A nanobody against a bacterial C-methyltransferase domain

The starting design is a nanobody of 113 residues, set against a helix, a strand and the nearby loops of a bacterial C-methyltransferase domain-containing protein. All structures and outcomes here are computed predictions, untested by experiment.

Target sequence: MREFEMAIDSDAPYAVFRDNIERIRLDLTTFLQKAKAEGKVVHGYGASTKGSTTLQFCNVTPDLVPFIADRNPVKWGSYTIGTHIKIISEEESRAAKPDYYLVLPWHFMPEFLKRETDFLARGGKFVVPMPQVHLVG

Starting nanobody: DVQLVESGGGLVQPGGSLRLSCAASESDFSYYSMAWYRQGPGEQRELVAVIYLFGSTEYADSVKGRFTISRDNAKNMVYLLMSNLRPEDTAVYYCNRGFSGPWGQGTQVTVSS

Backbone model:
Amino acid sequence: MREFEMAIDSDAPYAVFRDNIERIRLDLTTFLQKAKAEGKVVHGYGASTKGSTTLQFCNVTPDLVPFIADRNPVKWGSYTIGTHIKIISEEESRAAKPDYYLVLPWHFMPEFLKRETDFLARGGKFVVPMPQVHLVG
Amino acid sequence: DVQLVESGGGLVQPGGSLRLSCAASESDFSYYSMAWYRQGPGEQRELVAVIYLFGSTEYADSVKGRFTISRDNAKNMVYLLMSNLRPEDTAVYYCNRGFSGPWGQGTQVTVSS
């Protein structure tokens, strides 16, 4: 009954569409599940406090993203708060040859593109969550 | 710059079908979520359908079950298949990359008997 009345009511569509944060969560979840099902390897790229909040909000788990690559040796062997993902060196991550990097400190994308030339040459893609989920590479 | 060209609109009777197309000029088209919006006379532009980067879809309740969004990343194309059209679907339809501008010219859909 209400659905028939709401069918003439254009305001109802705004009520059912996800906000931007929920769109990011859906898109990242879909990506990670597909990557796992296809046998693709995803590492996080760049550990940070802001990145840890993004991981928690999107319910990223170690079975979907087993490692985060970071250049700071102080962080290697540590785990992200709330998501329990191990932080490793960039060299160790490159040796594992991930298919994707999930970028956590996305403001630094130009530097990452210069640094990961071999990854890009073999068809690797960065997955950037903000302002909406998109690929770079 | 991203350029989006909508096509496939026209005049159709109630209950009819149309397929809208959106062609993108840039090779990074497949790297983004895509959406269709519409704007009726004197109305604000409203979101109609979304195809997310990794394949999930979402629809406004007013079109759910009647419209289908799809994409062909190899051709840099997004489609909106509209079935069982109603007069209230009359609008200019726009495709969009990433839920923000820029906007194309749109394609007019008019549903009238």

Residues are numbered sequentially along each chain, without an antibody numbering scheme. The binder's CDR1 meets the target strand around H134 and L135, while CDR2 reaches from that strand across the helix bearing R23, D27 and T30. The binder's L47, V50, E58 and A60 gather around target F17 in a loop, and F99 of CDR3 rests against target R23.

The first variant combines Y31R and F99W, and is predicted to perform far worse than the starting design. The binder's Y31 lies against target K125, L135 and V136 and hydrogen-bonds to the backbone of L135 and G137. Arginine would put a positive charge beside that lysine, while tryptophan enlarges the ring next to target R23. The variant has no reliable placement, and either swap could contribute.

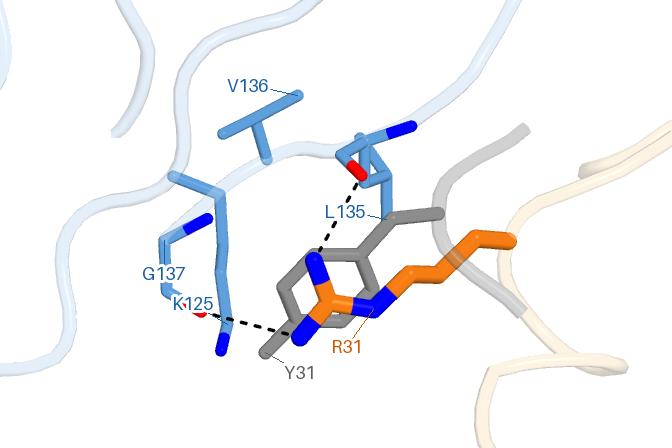
Y31R beside target K125, L135, V136 and G137, with the old side chain in gray, the new one in orange and target residues in blue. Each close-up shows one of several predicted models, with close polar atoms joined by dashes; the discussion ignores those that don't recur across predictions.

Pairing L53I with F99R gives an interaction that is modelled as much weaker than the starting one. The binder's L53 touches target V133, H134 and L135, and its backbone hydrogen-bonds to target D27. Isoleucine branches closer to the backbone and may fit poorly there, and an arginine at 99 could repel target R23. No dependable pose emerges, and the two effects cannot be separated.

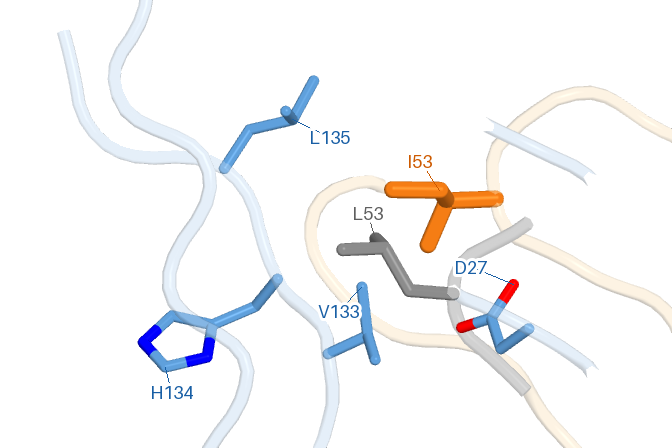
L53I among target D27, V133, H134 and L135.

F99W alone, compared with the starting design, is predicted to reduce affinity. Phenylalanine lies against target R23, but with tryptophan the binding position becomes uncertain, so the larger ring may not suit this arrangement. The loss is smaller than when Y31R accompanies it, suggesting that the arginine does harm of its own.

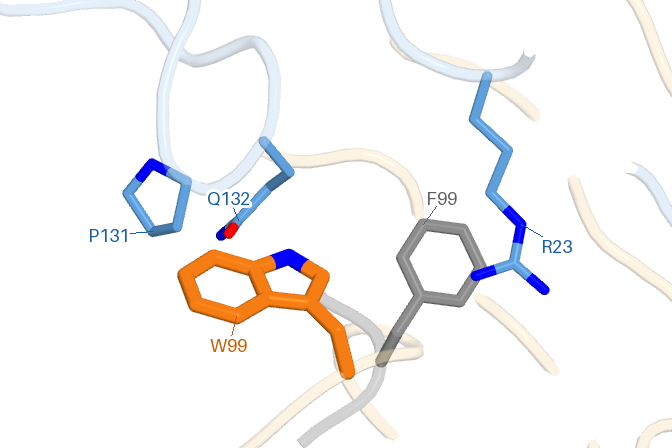
F99W laid onto the earlier pose, near target R23, P131 and Q132.

The model estimates that Y32H leaves binding about unchanged. Histidine, another flat ring, keeps the tyrosine's contact with target H134. The binder shifts, bringing its L47 against target A15 and V16 and its V50 against A15. In exchange, its S33 loses a hydrogen bond to target D27, and its Y52 leaves target L26 and D27. These changes seem to cancel, and the starting design is kept.

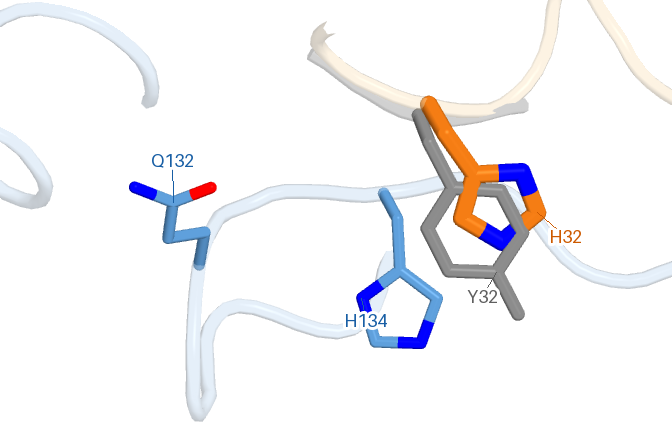
Y32H next to target Q132 and H134.

F54Y presumably makes the binder inferior to the starting design in predicted binding. The binder's F54, in CDR2, nestles against target D27, T30, F31 and L135, with a backbone hydrogen bond to D27. Tyrosine adds a hydroxyl that may lack room or a partner in this partly hydrophobic spot, and the modelled complex becomes unreliable.

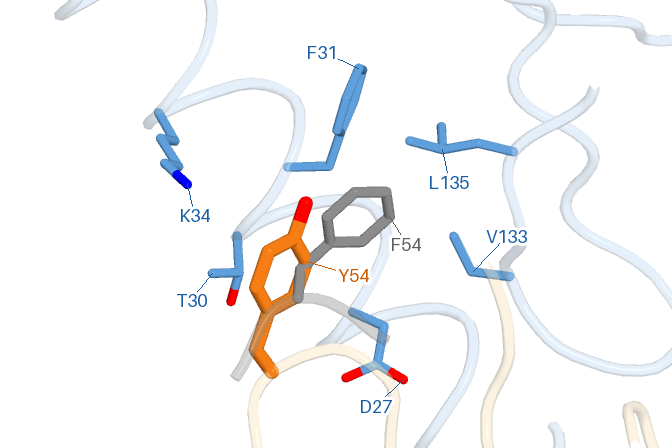
F54Y amid target D27, T30, F31, K34 and L135.

Against the target, the Y32V form is expected to perform far worse than the starting design. Tyrosine and histidine both reach target H134, whereas the valine variant finds no convincing pose. A short, branched side chain probably cannot replace the face of a ring.

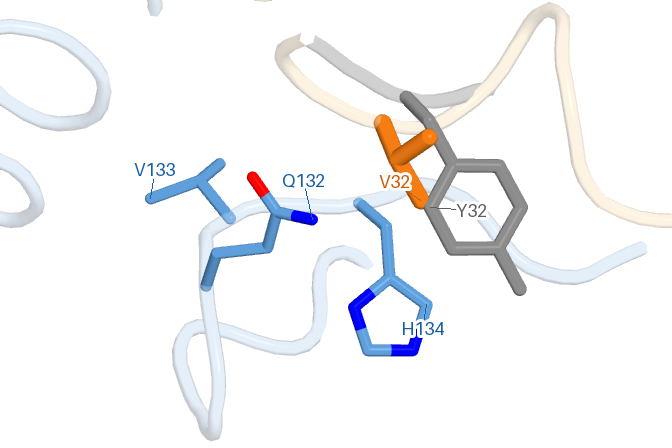
Y32V near target Q132, V133 and H134.

With F54W and F99Q together, the computed interaction loses a great deal of strength. Tryptophan adds bulk between the target's helix and L135, where tyrosine is already unfavorable, and glutamine removes the ring beside target R23. Crowding at binder position 54 is plausible, but with both swaps present and no trustworthy pose, it remains a guess.

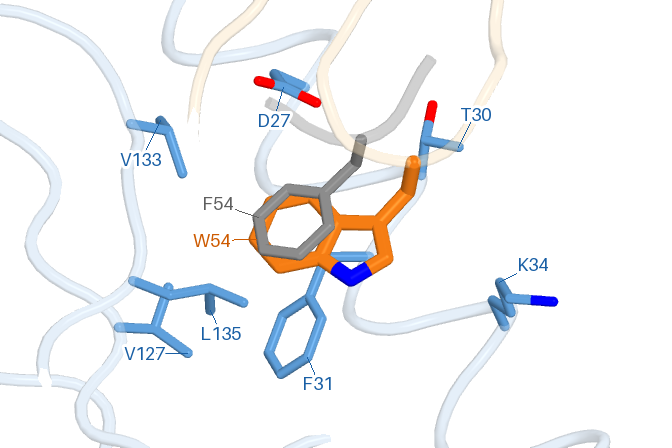
F54W with target D27, T30, F31, K34 and L135 around it.

Y52Q, compared with the starting design, is predicted to reduce affinity sharply. The binder's Y52 spreads along the helix, over target R23, L26 and D27. The glutamine variant cannot be placed with confidence, perhaps because the flexible amide gives up the ring's contacts without securing replacements.

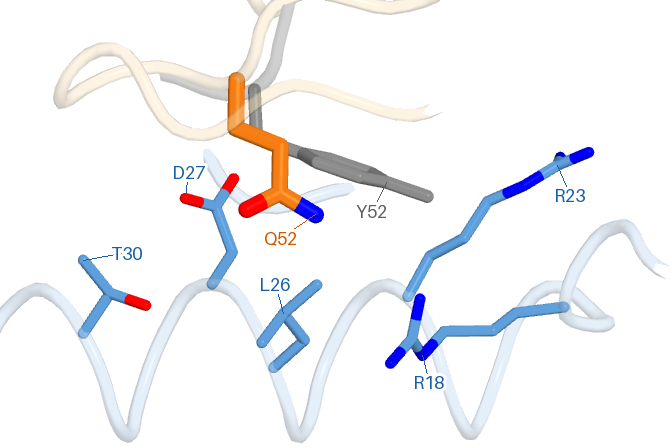
Y52Q laid onto the earlier pose, by target R18, R23, L26, D27 and T30.

The model estimates that Y52N together with F54A strengthens binding, and this variant becomes the best design so far. N52 gives up the tyrosine's contacts with target R23 and L26, but stays against D27 and hydrogen-bonds to both D27 and T30. A short amide is well suited to such acid and hydroxyl partners. A54 touches target T30 and K34, leaving the phenylalanine's other contacts behind.

The whole binder shifts as well. Its L53 now meets target F31, its E58 gains a salt bridge to target R23, and its F99 lies against target Q132. The hydrogen bonds from binder S33 and L53 to target D27 are lost, as is the contact of binder S56 with target L26. The smaller side chains may let CDR2 settle more favorably on the helix, although neither swap can be credited alone. Both are carried forward.

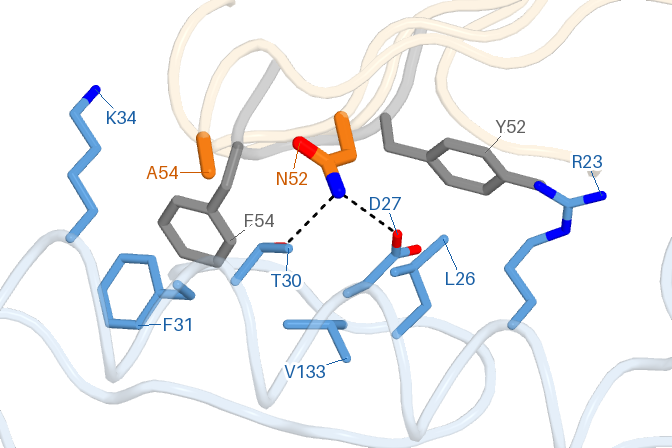
Y52N and F54A with target R23, L26, D27, T30, F31 and K34.

In predicted binding, Y31I makes the binder far inferior to the best design so far. Isoleucine is hydrophobic enough for target L135 and V136, but it lacks the tyrosine's reach and its hydroxyl for bonding near target K125 and G137. The pose becomes uncertain. Taken with the arginine variant, this suggests a need for a ring with a polar tip.

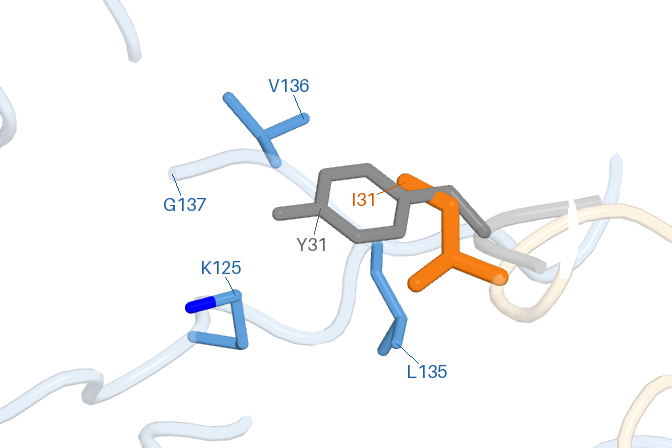
Y31I laid onto the earlier pose, beside target K125, L135, V136 and G137.

The L53A form is predicted to perform far worse than the best design so far. Leucine now sits among target F31, V133 and L135, a hydrophobic patch spanning helix and strand. Alanine would leave much of that patch uncovered, which may be why no reliable complex is found.

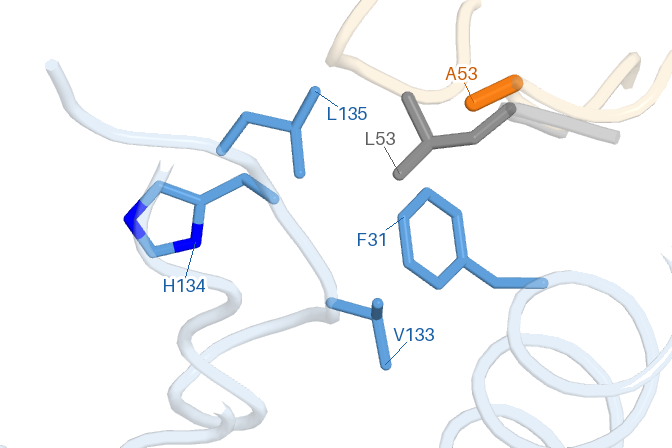
L53A laid onto the earlier pose, facing target F31, V133, H134 and L135.

The modelled interaction of the E58R variant is much weaker than that of the best design so far. The binder's E58 touches target F17 and forms salt bridges with target R18 and R23. Reversing its charge would turn those attractions into repulsion, a likely reason that the binder has no settled position.

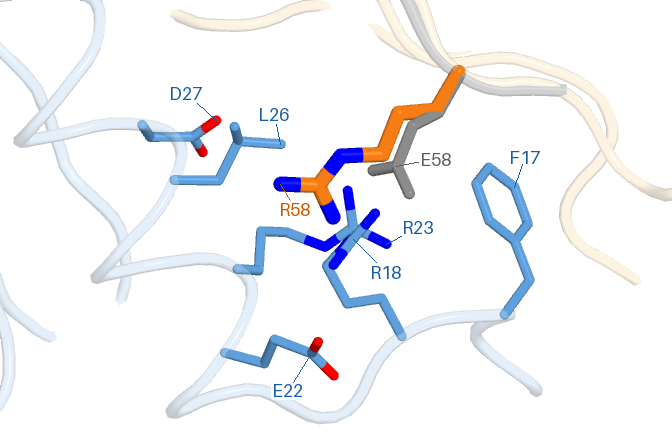
E58R laid onto the earlier pose, near target F17, R18, E22 and R23.

Y32K, compared with the best design so far, is predicted to lower affinity greatly. Lysine replaces the ring against target H134 with a flexible, charged chain, and the placement is no longer dependable. As with valine, the missing flat surface is a probable cause.

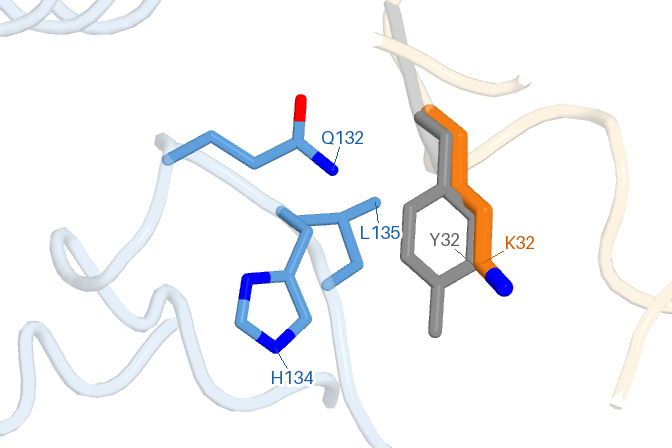
Y32K laid onto the earlier pose, by target Q132, H134 and L135.

F99W, now added to the design carrying N52 and A54, boosts binding in the model's estimate and is kept. Here the phenylalanine touches only target Q132, whereas tryptophan covers P131, Q132 and H134. The same swap is unfavorable in the starting design, where position 99 lies against target R23. The shifted pose apparently offers a surface on which the broader ring is useful.

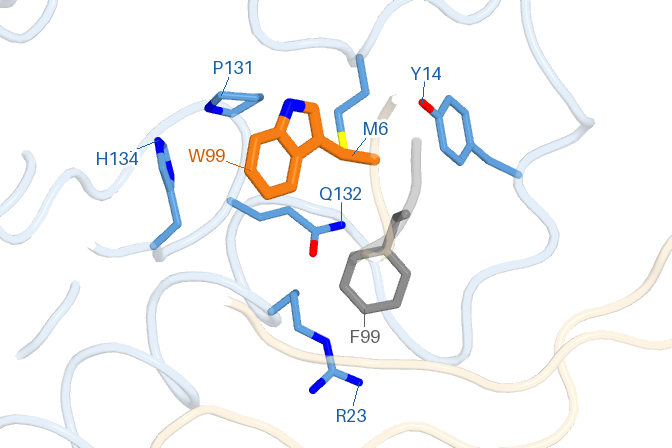
F99W with target M6, Y14, R23, P131, Q132 and H134.

S30I combined with S33H presumably leaves the binder far inferior in predicted binding to the best design so far, which now includes W99. Both CDR1 serines only graze the target, S30 at L135 and S33 at D27 and V133. Larger side chains might crowd the interface or distort the loop, but the variant has no clear pose, and such faint contacts do not explain the loss or single out either swap.

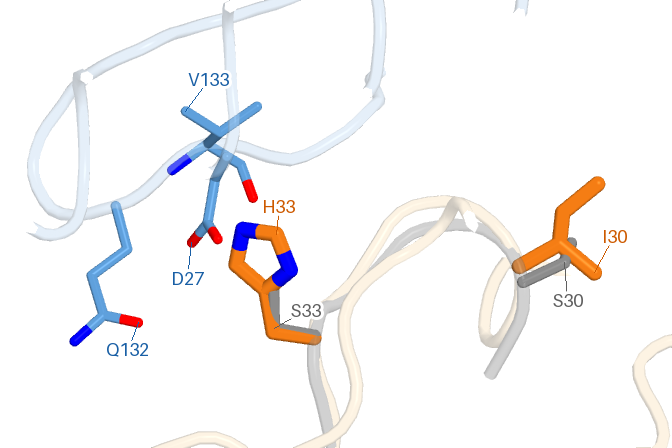
S30I and S33H laid onto the earlier pose, with target D27, Q132 and V133.

The best design overall carries Y52N, F54A and F99W. It is predicted to bind far better than the starting design, and its interface is modelled with confidence.

Final nanobody: DVQLVESGGGLVQPGGSLRLSCAASESDFSYYSMAWYRQGPGEQRELVAVINLAGSTEYADSVKGRFTISRDNAKNMVYLLMSNLRPEDTAVYYCNRGWSGPWGQGTQVTVSS

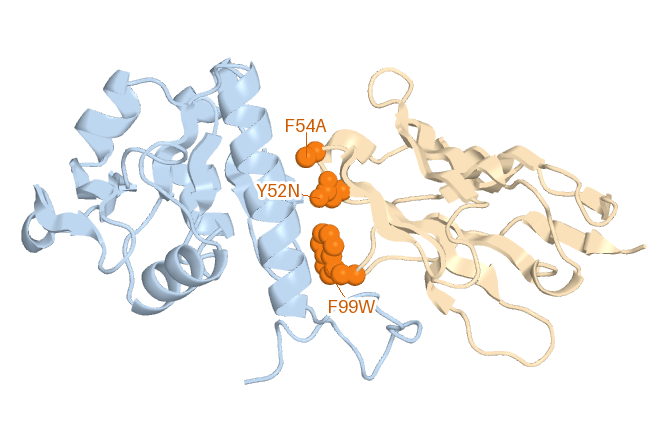
The final complex, with the target in pale blue, the binder in pale orange and the side chains that differ from the start as orange spheres.

Along the target's strand, the predictions favor tyrosine at binder position 31, covering target L135 and V136 and hydrogen-bonding to K125 and the backbone of G137. They favor a flat ring at 32 against target H134, and leucine at 53 in the patch formed by target F31, V133 and L135. On the helix, they favor the pairing of a short amide at 52, bonded to target D27 and T30, with a small residue at 54. Once that pair is present, tryptophan at 99 suits target P131, Q132 and H134. An acidic residue at 58 complements target R18 and R23, while the binder's L47, V50 and A60, never varied here, cover target F17.

The predictions argue against removing the rings at binder positions 31 and 32, shrinking 53, enlarging 54, placing a positive charge at 58, or enlarging the serines at 30 and 33 together. They also show that a side chain's value can depend on the rest of the binder, so a swap is worth judging again when the pose moves.